# Exploring nanobody substitutions against a YgiT-type zinc finger protein

The target is the YgiT-type zinc finger protein from *Xaviernesmea rhizosphaerae*.

Target sequence: MLAKAPRLSTANEFGALIRVRCHGCRTRRHYRPLDLIAVFDNIPVLDLAPRFRCQKCSSAEFVQAEIWLPWPNEWPGLEIRELVRVDTVRRPVWKDVKV

Starting nanobody sequence, numbered sequentially along the chain: EVQLVESGGGLVQPGGSLRLSCAASGSTVIFIIMAWYRQAPGKGRELVAGIKITGDTNYADSVKGRFTISRDNAKNTLYLQMNSLRPEDTAVYYCAFIKKLRPPSGLFDYWGQGTLVTVSS

Co-folded model of the target and the binder:
């Protein structure tokens, strides 16, 4: 029985994937939970959708993310969008002080 | 350690019914996929039915409408209700459970010993 608001780590414990789809464009991608944890930390799967934008319609409005448990026969040939790296940028924060 | 024990097999006439059970002993493990396979003499093992922890099911075309898979999570038990049995359903039936999916294969982690179902006049 799945928890009401499972986190990415729960999906990883099952060996499941995360399916992100755009309902309006009928596009979908599959991600490894550990890759998404590296990008977004261990958040609830339900909180993923606002972090994505559909590449066809450029909107998050119709994006849905869910835990997907492939049947054993669905694994061969399955396409997964794999994380290459997470880049870090420097973002300065300033304040004024009076001497 | 998890061990799977099938029961409910036997001899039945064509058109009859049987209910198979598969109990997982000695574990509080959550199983995400449970399935029944069968193997007739001289043939390979084939999927009969599967059920995900989500409730999603799938069935072999040859058993659709006649067999119903179900699970009782409180008892860690898998069931197969077999109706309108035919001689071609004669086989050893095995249950199989997955605890964690492991790419690139969907190999089942645990298998039962099998229970014989014979459908014959």

None of these binders has been made or tested, so every structure and outcome is a computed prediction.

## Val29→Ser, Ile98→Leu and Ser105→Lys

The binder's Val29, in CDR1, has no steady target contact, while Ile98 and Ser105, in CDR3, graze target Pro72 and Trp75, respectively. Together, the substitutions are predicted to make the binder less potent.

The variant cannot be placed reliably on the target, so the cause is unclear. The starting design remains the parent sequence, the best so far and the basis for the next variant.

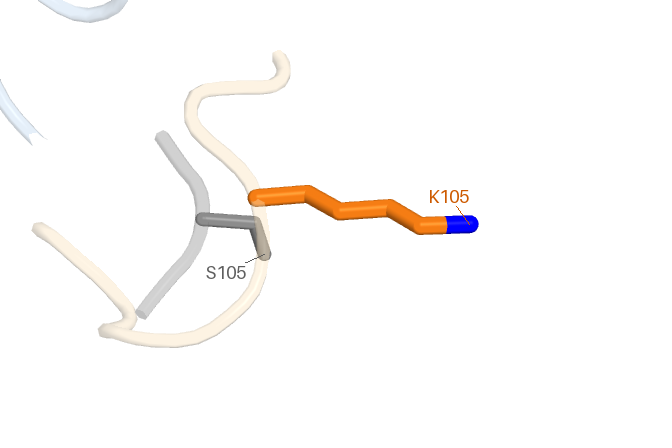
Ser105→Lys, with the old side chain gray and the new one orange; target residues are blue in close-ups, but none is near enough here. The close-ups each come from a single predicted structure, whose polar contacts are dashed; the text counts only contacts that most of the models share.

## Pro104→Thr

Pro104, in CDR3, lightly touches target Trp75. With threonine here, predicted affinity is lower than for the parent sequence.

Thr104 finds no steady partner, and binder Ile53 loses contact with target Met1. Giving up proline's rigidity may be costly when the replacement gains nothing in return. Proline stays.

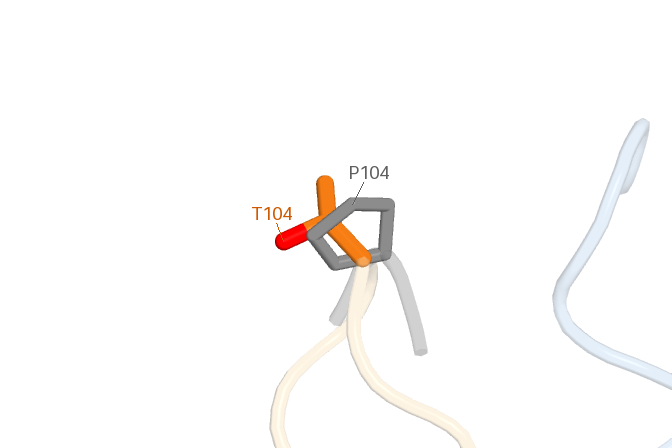
Pro104→Thr, with no target residue close enough to draw.

## Leu101→Ser

Leu101, in CDR3, forms a backbone-to-backbone hydrogen bond with target Phe14 and rests against target Gly15, Leu69 and Trp75. The takeaway for serine: predicted binding holds about steady.

Ser101 keeps none of those contacts, and binder Lys100 leaves target Phe14 and Gly15. However, binder Ile53 now meets target Phe14, and binder Pro104 settles against target Trp75, which may compensate. The substitution is not kept.

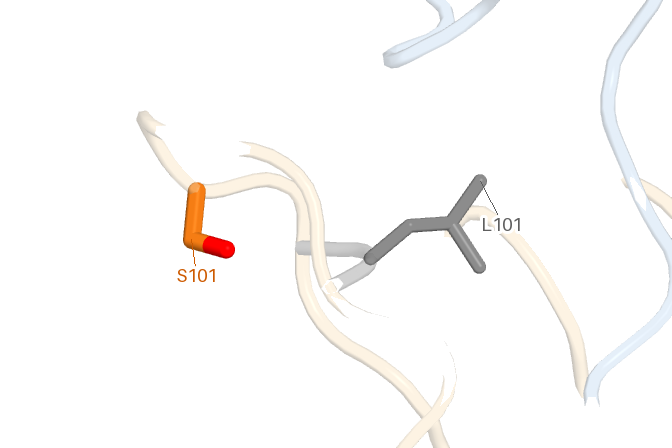
Leu101→Ser, with the old binder laid onto the new pose and no target residue near enough to show.

## Ile32→Tyr, Gly50→Phe and Leu101→Tyr

Ile32, in CDR1, lies against target Phe14, and Gly50, in CDR2, grazes target Trp71. Binder Leu101 contacts target Phe14, Gly15, Leu69 and Trp75. Following these substitutions, the complex shows severely impaired predicted binding.

No dependable binding arrangement emerges. The added aromatic rings may crowd the interface, though none can be blamed individually. All are discarded.

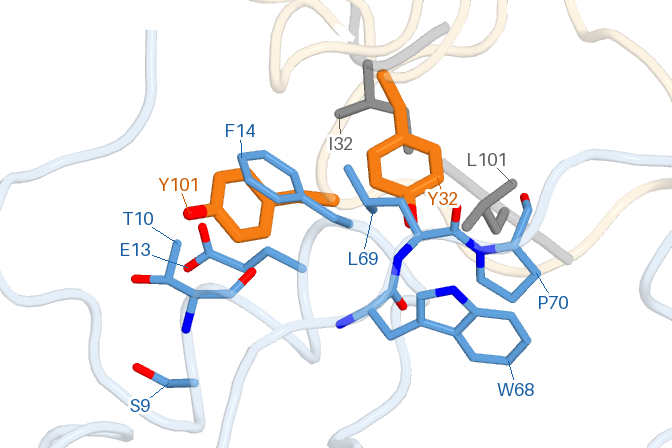
Leu101→Tyr and Ile32→Tyr laid onto the earlier pose, near target residues including Glu13, Phe14, Trp68 and Leu69.

## Thr54→Val, Thr57→Ser and Pro103→Leu

In CDR2, Thr54 brushes target Leu2 and Leu69, and Thr57 brushes target Trp71. Pro103, in CDR3, sits against target Trp75. This combination is expected to render the binder less potent.

The modelled placement is uncertain. Losing a proline that both stiffens the loop and meets a tryptophan is one possible cause. The parent sequence stands.

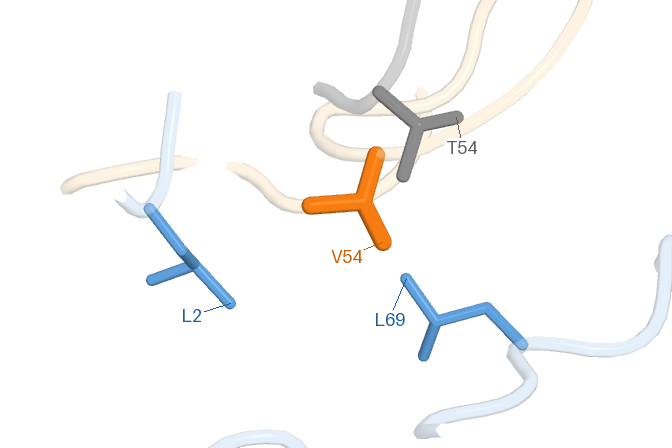
Thr54→Val beside target Leu2 and Leu69.

## Lys52→Asn, Lys100→Arg and Ser105→Gly

Lys52, in CDR2, hydrogen-bonds to the backbone of target Leu69 and lies against target Leu69 and Trp71. In CDR3, Lys100 contacts target Phe14 and Gly15, while Ser105 skims target Trp75. This variant's predicted affinity is higher than that of the parent sequence.

Arg100 hydrogen-bonds to the backbone of target Asn12 and Glu13 while still touching Gly15. Asn52 keeps the packing but loses the hydrogen bond, Gly105 remains peripheral, and binder Ile53 gains contact with target Phe14. Arginine's guanidinium group suits exposed backbone carbonyls and may explain the gain, although its effect is not isolated. This variant becomes the parent sequence.

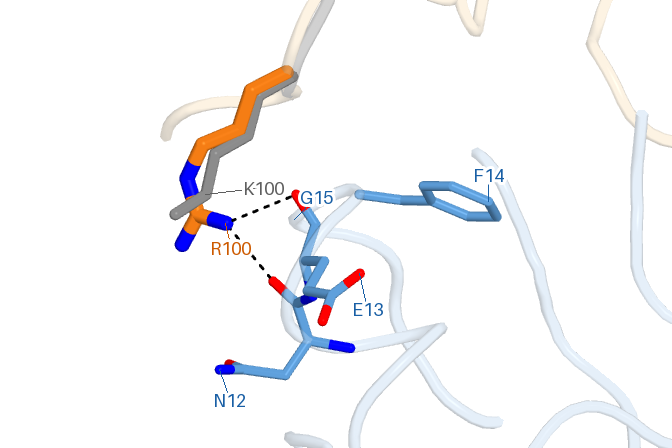
Lys100→Arg with target Asn12, Glu13, Phe14 and Gly15.

## Ile32→Val, Asn52→Lys and Pro104→Thr

The binder's Ile32 touches target Phe14, its Asn52 meets target Leu69 and Trp71, and its Pro104 grazes target Trp75. The takeaway: computed binding stays about the same.

The smaller Val32 still reaches target Phe14, Lys52 restores the hydrogen bond to target Leu69, and Thr104 has no stable contact. Gains and losses may cancel. The parent sequence is unchanged.

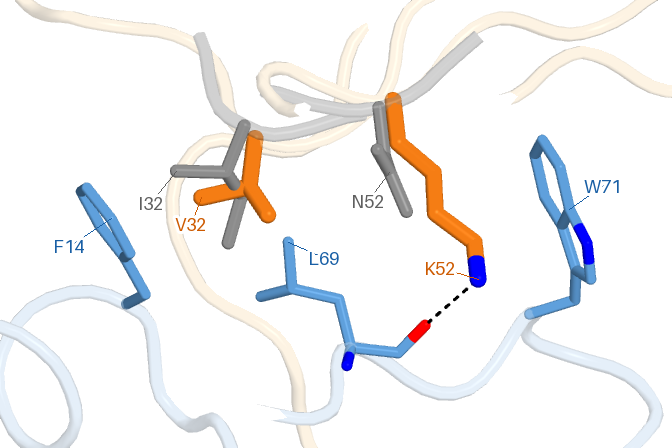
Asn52→Lys and Ile32→Val with target Phe14, Leu69 and Trp71.

## Asn52→Lys, Asn58→Ser and Leu101→Ser

In CDR2, Asn52 and Asn58 both lean on target Trp71, with Asn52 also touching target Leu69. Binder Leu101 spans target Phe14, Gly15, Leu69 and Trp75. Following the substitutions, the modelled complex shows impaired binding.

Lys52 again hydrogen-bonds to target Leu69, which binder Ile33 now touches too, and Ser58 still meets target Trp71. Ser101 keeps the backbone bond to target Phe14 but trades leucine's packing for a hydrogen bond to target Trp75. Serine was tolerated here earlier, so these contacts offer no simple explanation. Nothing carries forward.

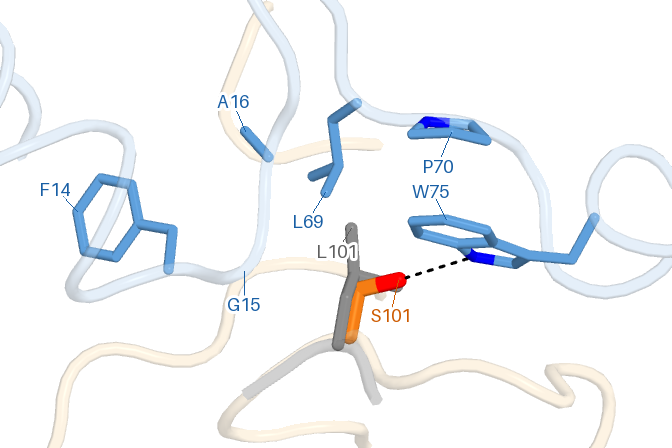
Leu101→Ser among target residues including Phe14, Gly15, Leu69 and Trp75.

## Gly50→Arg, Asn52→Gly and Pro104→Leu

Binder Gly50 and Pro104 only brush target Trp71 and Trp75, respectively, while binder Asn52 rests on target Leu69 and Trp71. These substitutions are predicted to leave the binder far less potent.

There is no trustworthy model of the complex. Arginine may be too bulky for position 50, and glycine at 52 removes a side chain that met the target. The set is dropped.

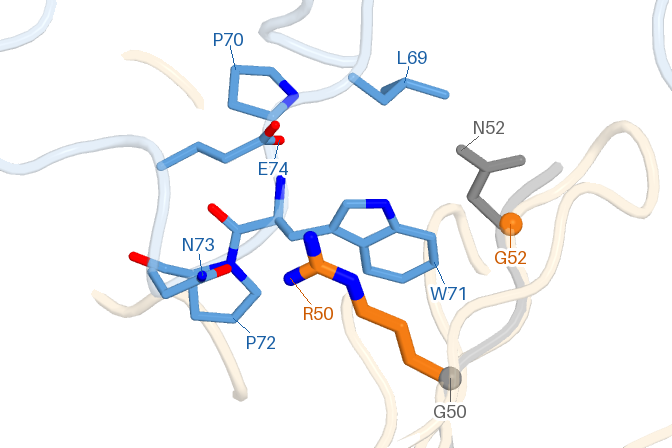
Gly50→Arg and Asn52→Gly laid onto the earlier pose, beside target Leu69 through Glu74.

## Ile33→Val, Asn52→Lys and Thr54→Ser

Ile33, in CDR1, presses against target Trp71. Binder Asn52 contacts target Leu69 and Trp71, and binder Thr54 skims target Leu2 and Leu69. Predicted affinity is far lower than for the parent sequence.

The variant's position on the target is unresolved. Since other designs accommodate Lys52, trimming a methyl group's worth of bulk at position 33, 54 or both seems the likelier cause. The parent sequence stays.

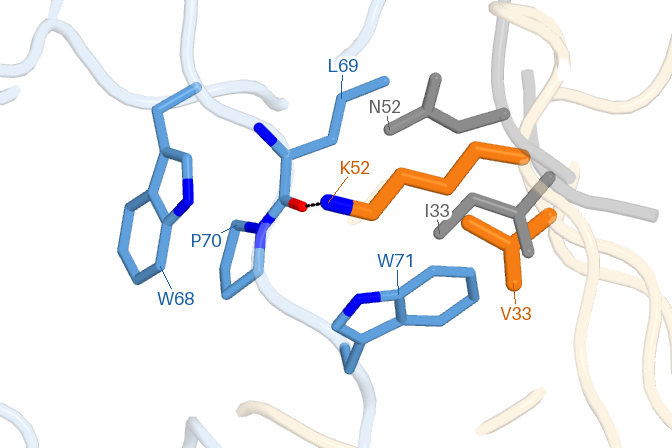
Asn52→Lys and Ile33→Val with target Trp68, Leu69, Pro70 and Trp71.

## Lys99→Glu

Lys99 sits in CDR3 without a consistent target contact. The takeaway for this charge reversal: predicted binding deteriorates.

Glu99 has no steady partner either, so contacts do not explain the result. Loop shape or longer-range electrostatics might be involved. Lysine is retained.

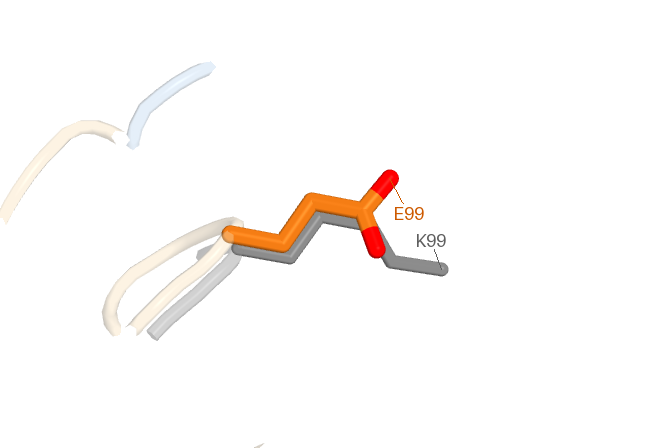
Lys99→Glu, with no target residue within drawing distance.

## Thr57→Arg

Thr57, in CDR2, makes glancing contact with target Trp71. Following the change to arginine, the complex shows essentially unchanged predicted binding.

Arg57 touches the same ring just as lightly, suggesting an edge position with room for a long side chain but little to grip. The substitution is not adopted.

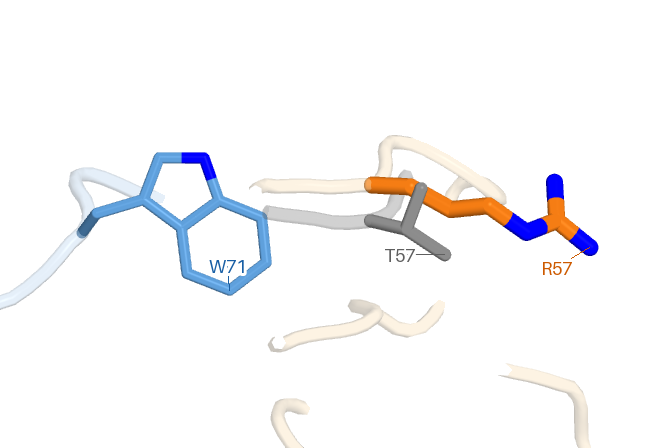
Thr57→Arg beside target Trp71.

## Ile33→Phe, Gly105→Phe and Phe108→Trp

Binder Ile33 rests on target Trp71. In CDR3, Gly105 grazes target Trp75 and Phe108 lies against target Pro72. Enlarging all three is predicted to make the binder much less potent.

No convincing placement is found. Even a hydrophobic surface needs a matching shape, and these rings may not fit together against it. None is kept.

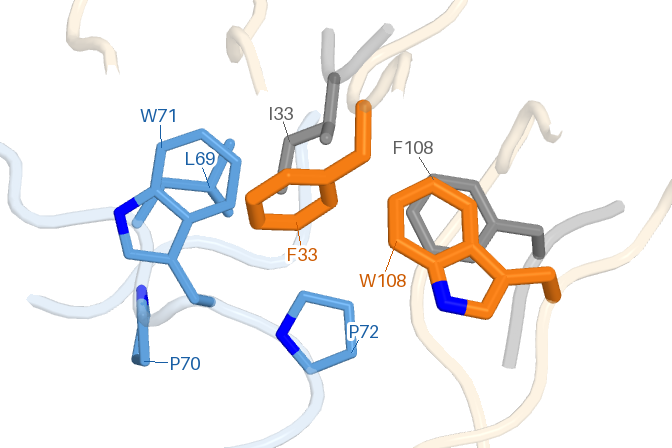
Ile33→Phe and Phe108→Trp with target Leu69, Pro70, Trp71 and Pro72.

## Leu101→Ile

Binder Leu101 hydrogen-bonds through its backbone to target Phe14 and nestles against target Gly15, Leu69 and Trp75. With its isomer isoleucine, computed affinity is lower than for the parent sequence.

Ile101 keeps every contact except target Leu69. That loss alone is a weak explanation, since the lone serine substitution shed more without a clear penalty. Perhaps isoleucine's branching near the backbone fits poorly, without the compensating rearrangement seen in that variant. Leucine stays.

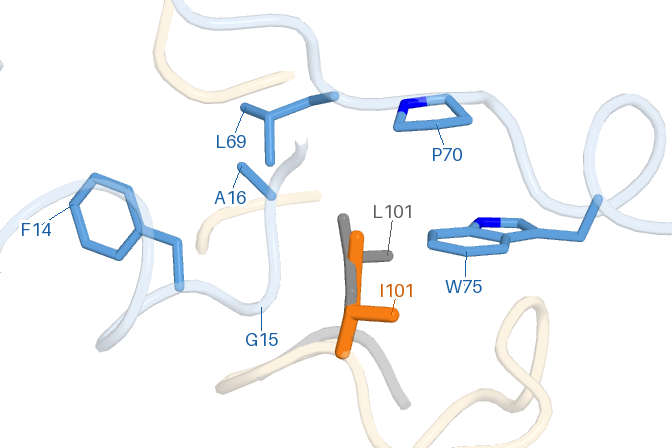
Leu101→Ile among target residues including Phe14, Gly15, Leu69 and Trp75.

## Ile32→Val, Ile98→Tyr and Pro104→Thr

In the parent sequence, Ile32 contacts target Phe14, Ile98 has no steady partner, and Pro104 brushes target Trp75. The takeaway: predicted binding improves.

The binder shifts on the target. Val32 touches target Phe14 and Leu69, and Tyr98 lies against target Pro72. Thr104 meets target Leu17 and Trp75, and its backbone hydrogen-bonds to target Arg32. Binder Ile33 gains target Leu69 and Pro72, and binder Thr54 gains target Phe14, while binder Leu101 releases target Phe14, Gly15 and Leu69.

Aromatic rings pair well with proline, so Tyr98 may favor an orientation in which Thr104 can engage. All three substitutions enter the parent sequence.

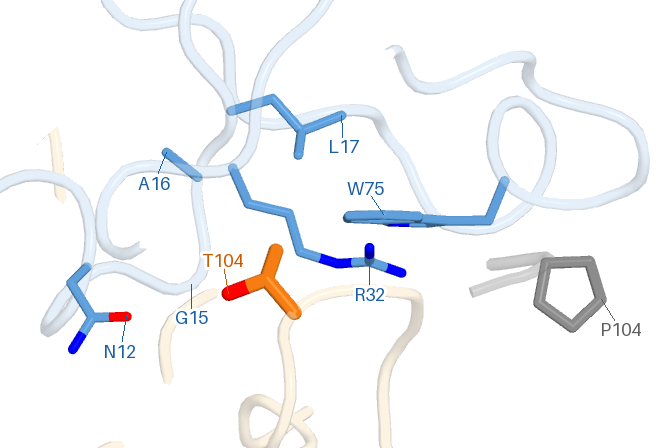
Pro104→Thr, with the old binder laid onto the new pose, near target residues including Leu17, Arg32 and Trp75.

## Asn52→Lys

Asn52, in CDR2, rests against target Leu69 and Trp71. Following the return to lysine, the complex shows improved predicted binding.

Lys52 preserves both contacts and hydrogen-bonds to the backbone of target Leu69, while binder Pro103 gains contact with target Arg32. Lysine probably fits because its hydrocarbon stem lies along the hydrophobic surface while its amine reaches a backbone carbonyl. The substitution is kept.

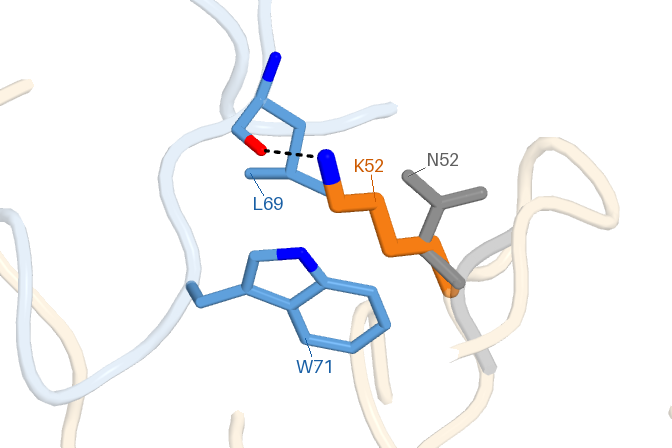
Asn52→Lys with target Leu69 and Trp71.

## The final design

The best design overall is: EVQLVESGGGLVQPGGSLRLSCAASGSTVIFVIMAWYRQAPGKGRELVAGIKITGDTNYADSVKGRFTISRDNAKNTLYLQMNSLRPEDTAVYYCAFYKRLRPTGGLFDYWGQGTLVTVSS

It carries Ile32→Val, Ile98→Tyr, Lys100→Arg, Pro104→Thr and Ser105→Gly. Its interface is confidently modelled, and its predicted binding is far better than the starting design's.

Only Tyr98 separates it from the earlier Ile32→Val, Asn52→Lys and Pro104→Thr variant, which brought no gain. That comparison credits the tyrosine, at least in this background.

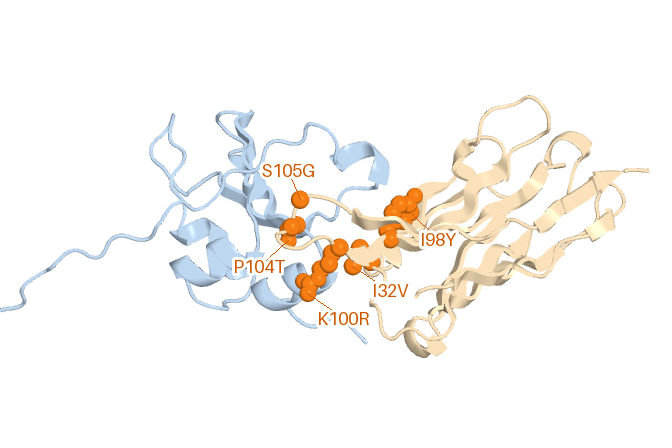
The final complex, with the target pale blue, the binder pale orange and side chains that differ from the start as orange spheres.

## What this target wants from a binder

The predictions favor compact, largely hydrophobic side chains over target Phe14, Leu69, Trp71 and Pro72. Binder Val32, Ile33, Ile53 and Thr54 supply these, helped by Asn58 against target Trp71. In CDR3, they favor an aromatic Tyr98 on target Pro72, accompanied by Leu107 on target Pro72 and Trp75, Pro103 on target Arg32, and Thr104 among target Leu17, Arg32 and Trp75. That threonine engages only in the shifted pose and, introduced alone, weakens predicted binding.

They also favor long hydrogen-bond donors that reach the target's backbone: Lys52 for target Leu69 and, less certainly, Arg100 for target Asn12.

The predictions argue against glutamate at binder position 99, isoleucine at 101, and adding several bulky rings at once. Every variant that alters binder Ile33 or Gly50 fares far worse, though always alongside other substitutions, so keeping both is the cautious choice.